Engineer: The target is a GntR family DNA-binding transcriptional regulator from Bacillota.

Target sequence: MNMKDSVYNFLSEQISLGNMKRDDKITEQFLAEQLNISRTPVREALFQLSSDDILEHEPRKGFRIKQYSKEDVENYYEIIGLLDGKIASLTVDILDEDDYSIMKFYIDAMYSAINNELYTKYNEIQNKFHDVYIYKCENKKMLLEIIKLKKKFIGTDYSRIETSKIKEELIVTNKEHEEILRMFIEKEKEELRNYIEFIHWRKDKAALDNW

Starting nanobody, numbered sequentially: QVQLVESGGGLVQAGGSLRLSCAASGRTSSVFIMGWFRQAPGKEREIVGAISLYDNTTYYADSVRGRVTISRDYAQNTVYLQMNSLKPEDTAVYYCAASKYPGRDYMPIEDLYDYWGQGTQVTVSS

Predicted structure:
Amino acid sequence: MNMKDSVYNFLSEQISLGNMKRDDKITEQFLAEQLNISRTPVREALFQLSSDDILEHEPRKGFRIKQYSKEDVENYYEIIGLLDGKIASLTVDILDEDDYSIMKFYIDAMYSAINNELYTKYNEIQNKFHDVYIYKCENKKMLLEIIKLKKKFIGTDYSRIETSKIKEELIVTNKEHEEILRMFIEKEKEELRNYIEFIHWRKDKAALDNW
Amino acid sequence: QVQLVESGGGLVQAGGSLRLSCAASGRTSSVFIMGWFRQAPGKEREIVGAISLYDNTTYYADSVRGRVTISRDYAQNTVYLQMNSLKPEDTAVYYCAASKYPGRDYMPIEDLYDYWGQGTQVTVSS
Repeated sequence: MNMKDSVYNFLSEQISLGNMKRDDKITEQFLAEQLNISRTPVREALFQLSSDDILEHEPRKGFRIKQYSKEDVENYYEIIGLLDGKIASLTVDILDEDDYSIMKFYIDAMYSAINNELYTKYNEIQNKFHDVYIYKCENKKMLLEIIKLKKKFIGTDYSRIETSKIKEELIVTNKEHEEILRMFIEKEKEELRNYIEFIHWRKDKAALDNW
Repeated sequence: QVQLVESGGGLVQAGGSLRLSCAASGRTSSVFIMGWFRQAPGKEREIVGAISLYDNTTYYADSVRGRVTISRDYAQNTVYLQMNSLKPEDTAVYYCAASKYPGRDYMPIEDLYDYWGQGTQVTVSS
């Protein structure tokens, strides 16, 4: 794991745990201390993350998480939905019974996380669910692009949303995961592609990522 | 496959308001647009409006523009038609319909709606 990825994962975890706010200033010294490494590789990682549009760098002011408008997030959802749906359709014939069992396990674990209000855990498991088929994509350029796009949404903070509302929304989303798994098992390529693109990545969900 | 059940129809006086509901059930994973149509006595069925389940984009026929609003509840698989400032010419059977075609340009095209409800009567008295 390179330094850029280590800094990214640390920041994502801190945001998700509520230890860091999305508008907090990020300094080389803080990260060097937390990761127990020197400042030079941390500085390089911060500039790389800024070049990837994950962070913003303002001279003399330091680094912050890049801010995206609602319109920006909706536009990224459109691209991600296109790629996710296409990858799913391309991998339908590649997935096997072991893959279906793992995806089912993740769906069950996501319901448990929702019921126990463990929303950080929900997000981790949701990523693993999609990774089952995404990482089987034989078009490695497509794989790299969707990973890049998803990384722009560093960390998820549901603390701004009322608990009953977020719980209901995540239950709806996890029911979509059940439908996705059914379509993989039944090999419904075109239905699966359209469902992921237009329903699972529908634009009104962008409000959850801005929270 | 997909069942659509309308509710909320009835008798209302001119100038009044009414809200119709359409609940979708069954294999709804293939539904991307939901619409409302109406058929007045002796007339052909016509679109009232539609909504995309992808981005909440709405379409409204010119005859009702400014008087109706379509909204939806994803958790309940329900679409609503709020009608205000009702006129006697709004008297019709109102049908909920659903389309498998996700494109916004397809919203007004009746032939592209694959599923239809039984309809609910709206009567506007003068």

Analyst: All structures and binding outcomes here are computed predictions, not measurements.

Engineer: Weaker or stronger: the binder with Y106→V?

Analyst: Stronger, by prediction, so it becomes the baseline. Neither side chain at this CDR3 position makes steady contact with the target. Elsewhere, binder R104 gains a salt bridge to target E78 and binder P102 packs against target N194, although binder D73 nears the like-charged target E168. Removing the bulky ring may let the loop settle differently.

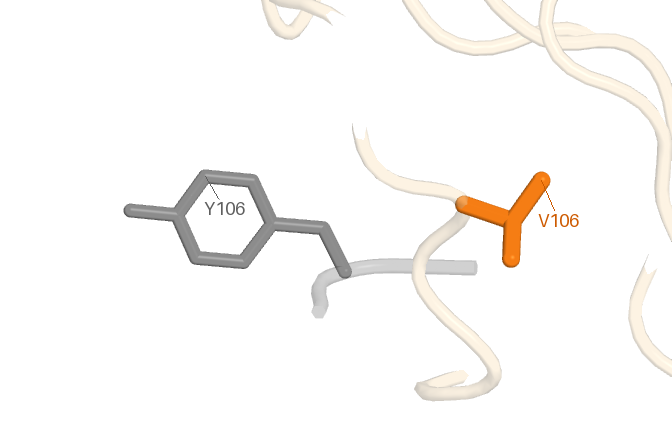
Y106→V, with the old binder laid onto the new pose and the old side chain gray, the new orange and target residues blue, though none is close enough to draw here. Dashes in these pictures mark polar contacts in a single prediction; the text goes by what most predictions agree on, which may be fewer bonds.

Engineer: After Y54→R + P102→Q, how well does it bind?

Analyst: Probably far less well, with no reliable pose, so the baseline stays. In CDR2, Y54 lies against target F198, R202 and K203, with a backbone hydrogen bond to K203. In CDR3, P102 rests on target N194 and F198. Arginine would bring positive charge beside two basic residues, and glutamine lacks proline's rigidity. Either could be responsible.

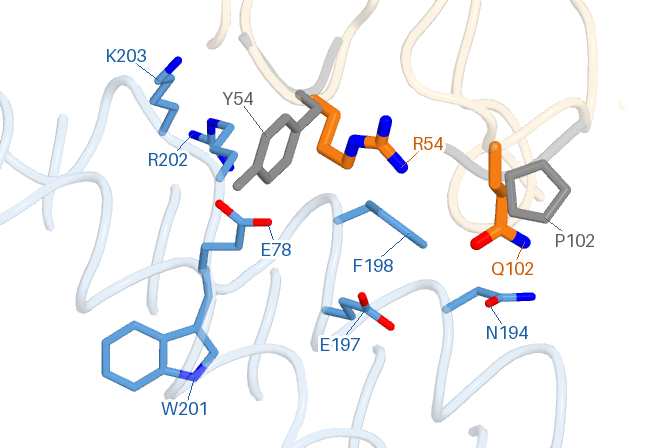
Y54→R + P102→Q laid onto the earlier pose, near target N194, F198, R202 and K203.

Engineer: My colleague thinks S30→Y + F32→L + L53→Y + G103→F binds more poorly than the baseline. Is that true?

Analyst: The prediction agrees: far more poorly, with no trustworthy pose, and we drop it. In CDR1, F32 packs against target N194, F198 and I199, a largely hydrophobic patch that leucine may fill less well. The other replacements put large rings where the binder only grazes the target: S30 at E191, L53 at F198, I199 and R202, and G103 at F198. Crowding is plausible, but no single cause is isolated.

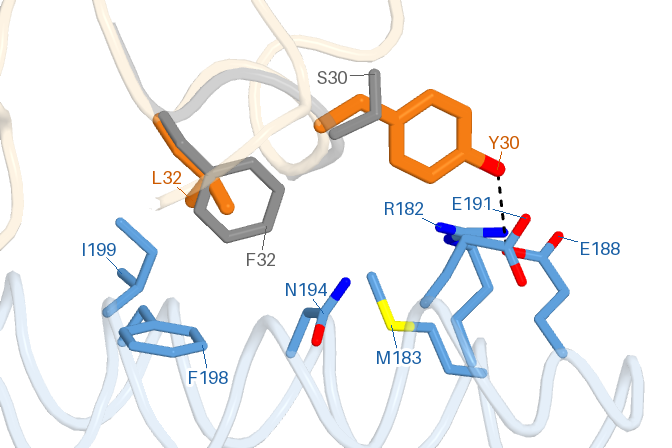
F32→L and S30→Y, near target E191, N194, F198 and I199.

Engineer: Would I33→T + I109→D tighten or loosen the grip?

Analyst: Tighten it, in the model, and both carry forward. They make a CDR1 and a CDR3 position more polar, but neither position steadily touches the target before or after. Binder A75 even loses its packing on target E168, as does binder R104 on target F198. The contacts don't explain this gain.

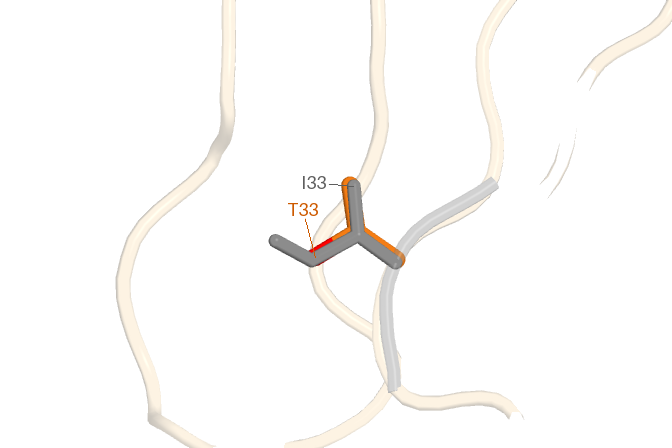
I33→T, with no target residue close enough to draw.

Engineer: Does G103→F + R104→K reduce affinity?

Analyst: Yes, predicted affinity falls sharply and the pose becomes uncertain, so the baseline holds. Binder R104 packs against target E78 and forms a salt bridge with it. Lysine keeps the charge but lacks arginine's broad, flat hydrogen-bonding group. Phenylalanine at 103 may also crowd target F198 or disturb a bend that glycine allows.

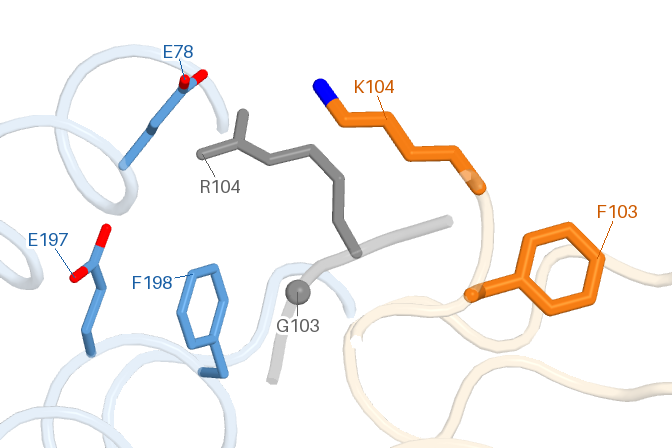
R104→K + G103→F laid onto the earlier pose, near target E78, E197 and F198.

Engineer: Is the binder weaker or stronger with F32→Y + R104→L?

Analyst: Much weaker by prediction, without a dependable pose, and it is set aside. Tyrosine adds a hydroxyl where binder F32 meets target N194, F198 and I199, possibly burying a polar group without a partner. Leucine cannot replace binder R104's salt bridge to target E78. The two effects can't be separated.

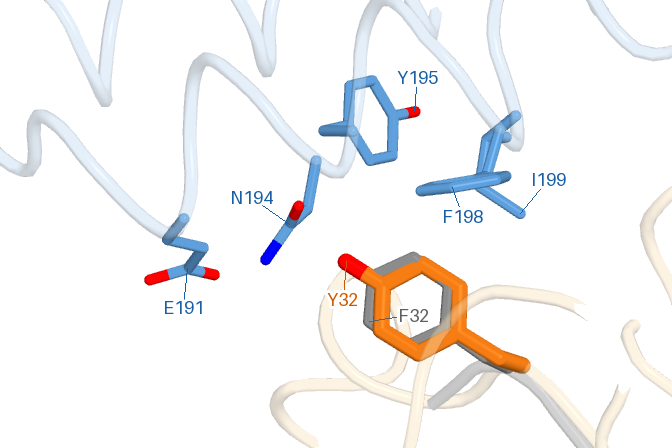
F32→Y, near target N194, Y195, F198 and I199.

Engineer: How well does it bind after N56→G + T57→S + Y101→K + D109→I?

Analyst: Probably better, making this the baseline, with isoleucine restored at 109. In CDR2, N56 only brushes target D204, and glycine gives that up. The other positions have no steady target contact either way. Binder R104 regains its packing on target F198, which suggests a better seated CDR3, though no one replacement can take the credit.

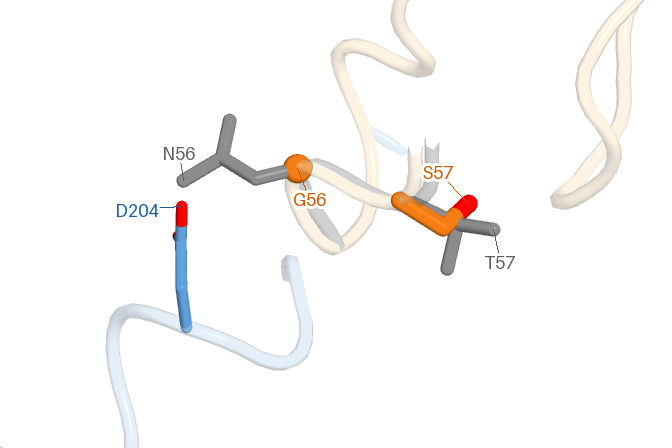
N56→G and T57→S, near target D204.

Engineer: Is my colleague right that G103→S binds more poorly than the baseline?

Analyst: No, predicted binding is comparable, and the baseline keeps glycine. Serine skims target F198 just as glycine does. There seems to be room for a small side chain at this CDR3 position, though it adds no useful contact.

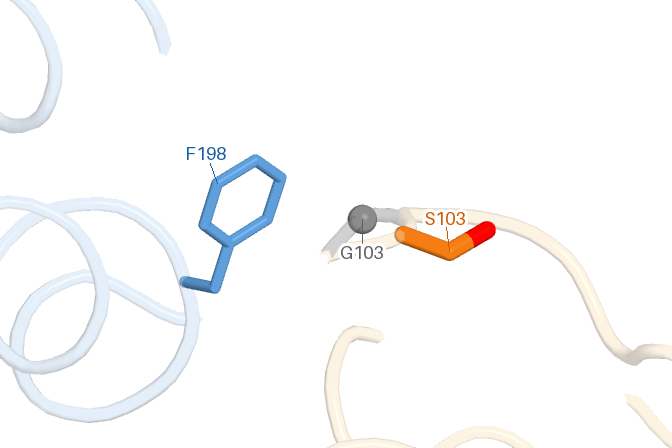
G103→S, beside target F198.

Engineer: Would P108→T tighten the grip or loosen it?

Analyst: Loosen it, the model says, so proline stays. Neither residue steadily contacts the target, yet binder R104 loses its hold on target E78 and F198, and binder P102 leaves target N194. Binder R27 gains packing on target R182 and binder Y74 a hydrogen bond to target D204, apparently too little to compensate. Proline may brace CDR3 in a useful shape.

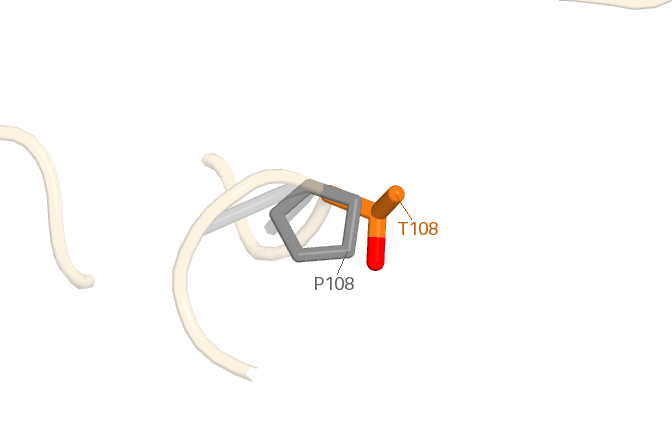
P108→T, with no target residue within drawing range.

Engineer: Does R27→V + S29→A + L53→A + G103→W lower affinity?

Analyst: Yes, computed affinity drops steeply, no convincing pose emerges, and the baseline stands. In CDR1, R27 forms salt bridges with target E186, E188 and E191, despite the nearby positive R182. Binder S29 hydrogen-bonds to target E191 and packs against E179 and Y195. Valine and alanine cannot make those polar bonds. Alanine at 53 also shortens a side chain that grazes target I199 and R202, while tryptophan adds bulk beside target F198. Any of these may contribute.

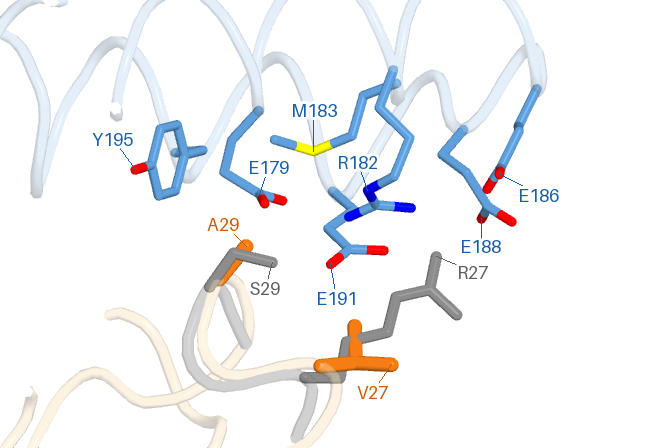
S29→A and R27→V, near target E179, R182, E186, E188, E191 and Y195.

Engineer: Weaker or stronger with L53→F + Y54→R + D55→N?

Analyst: Far weaker in the prediction, with no reliable placement, so none is kept. Arginine again replaces the CDR2 tyrosine lying against target F198, R202 and K203. Binder D55 packs against target K203, and asparagine removes its complementary charge. Together they make the loop more positive opposite a basic patch, a plausible source of repulsion. Phenylalanine at 53 adds bulk near target I199 too.

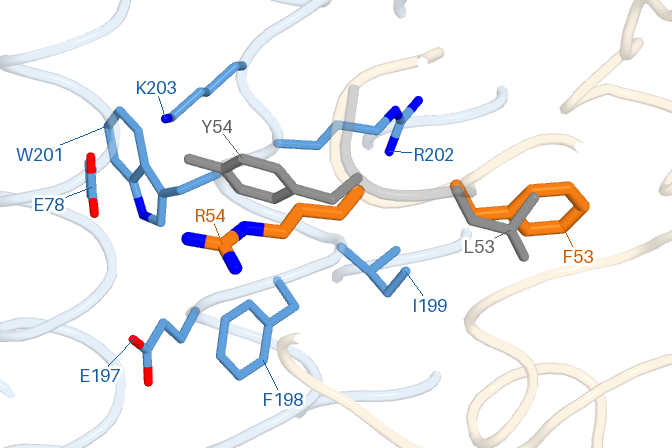
Y54→R and L53→F, near target F198, I199, R202 and K203.

Engineer: After G103→S + M107→F, how well does it bind?

Analyst: Probably less well, and the baseline is unchanged. Position 107 has no steady target contact with either side chain, but binder 103 drifts from target F198, P102 from target N194, and R104 from target E78 and F198. Binder Y74 does gain a hydrogen bond to target D204. Since G103→S alone is about neutral, M107→F is the likely cause, perhaps by reshaping CDR3.

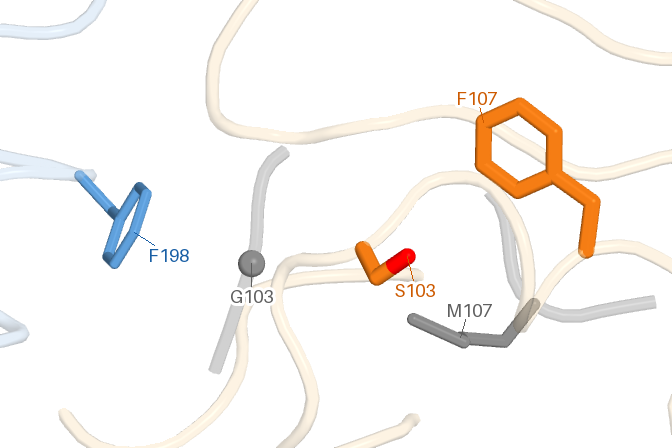
G103→S + M107→F, with target F198.

Engineer: My colleague expects L53→Y + P102→L to bind more poorly than the baseline. Does it?

Analyst: Yes, as modelled, so we leave it. Tyrosine at 53 makes only glancing contact with target F198, I199 and R202, little more than leucine does. Leucine at 102 keeps target F198 but loses N194, and binder R104 also slips off target F198. Proline's compact ring may position the loop better, though the tyrosine could share the blame.

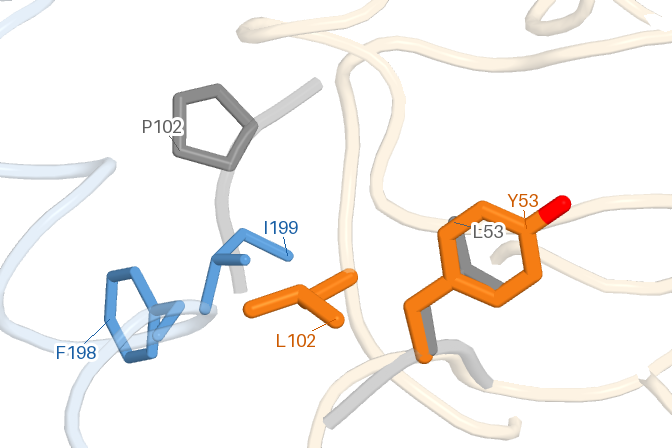
P102→L + L53→Y, with the old binder laid onto the new pose, near target F198 and I199.

Engineer: Would G103→S + D111→E + L112→G tighten or loosen the grip?

Analyst: Tighten it, by prediction, and this is the new baseline. Binder 103 still just brushes target F198, while CDR3 positions 111 and 112 make no steady contact before or after. Binder R27 gains packing on target R182 but loses salt bridges to E186 and E191, and binder S29 loses its hydrogen bond to target E191. These contacts don't account for the improvement. With serine neutral alone, the other replacements or the combination probably act indirectly.

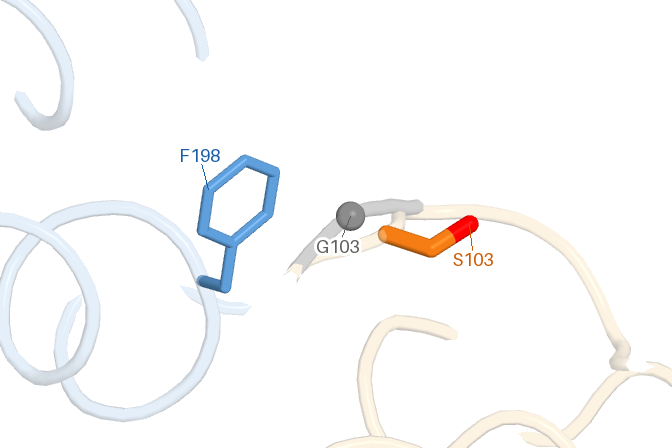
G103→S, shown with target F198.

Engineer: Does R27→L + S29→L + F32→D + S103→Y reduce affinity?

Analyst: Yes, expected affinity falls a long way, with no credible pose, so it is discarded. The leucines cannot supply binder R27's salt bridge to target E188 or binder S29's hydrogen bond, now to target E179. Aspartate at 32 puts a charge against target F198 and I199, and tyrosine again enlarges position 103. Each is a plausible liability.

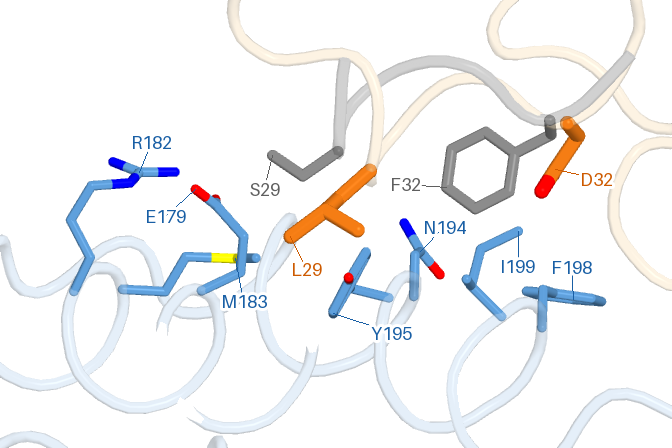
S29→L and F32→D laid onto the earlier pose, near target E179, N194, Y195, F198 and I199.

Engineer: Which design is best overall?

Analyst: The one carrying I33→T + N56→G + T57→S + Y101→K + G103→S + Y106→V + D111→E + L112→G. It is predicted to bind far better than the start, with a confidently modelled interface.

Final sequence: QVQLVESGGGLVQAGGSLRLSCAASGRTSSVFTMGWFRQAPGKEREIVGAISLYDGSTYYADSVRGRVTISRDYAQNTVYLQMNSLKPEDTAVYYCAASKKPSRDVMPIEEGYDYWGQGTQVTVSS

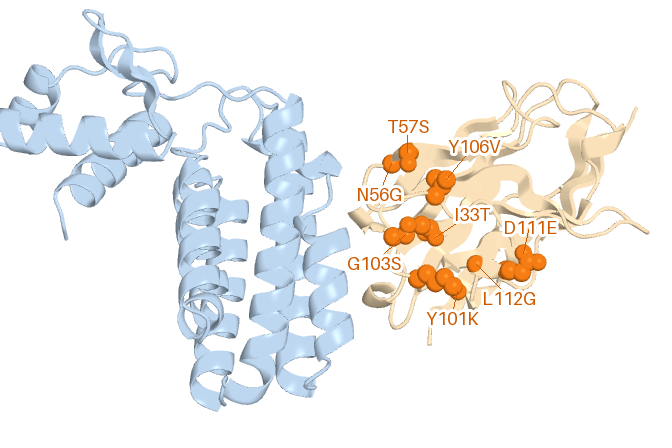
The whole final complex, with the target pale blue, the binder pale orange and side chains that differ from the start as orange spheres.

Engineer: What does this target want from a binder?

Analyst: The predictions favor surrounding the target's helical F198 with binder F32, Y54, P102 and R104: aromatic rings at 32 and 54, a compact proline at 102, and an arginine that also reaches target E78 and E197. Around that core, they favor polar partners for the target's acids, with binder R27 pairing with E188, S29 with E179 and framework R72 with D204. Binder D55 lies against target K203, and framework Y74 against target V172 and R202.

They favor a small residue at binder 103 and keeping M107 and P108, which seem to support CDR3. They disfavor large rings at 103, added positive charge in CDR2, and stripping the polar groups from 27 and 29, although those changes only appear in combinations. The predicted gains all come from positions with little or no direct target contact, so the favored approach is to preserve the contacting side chains and adjust the loops around them.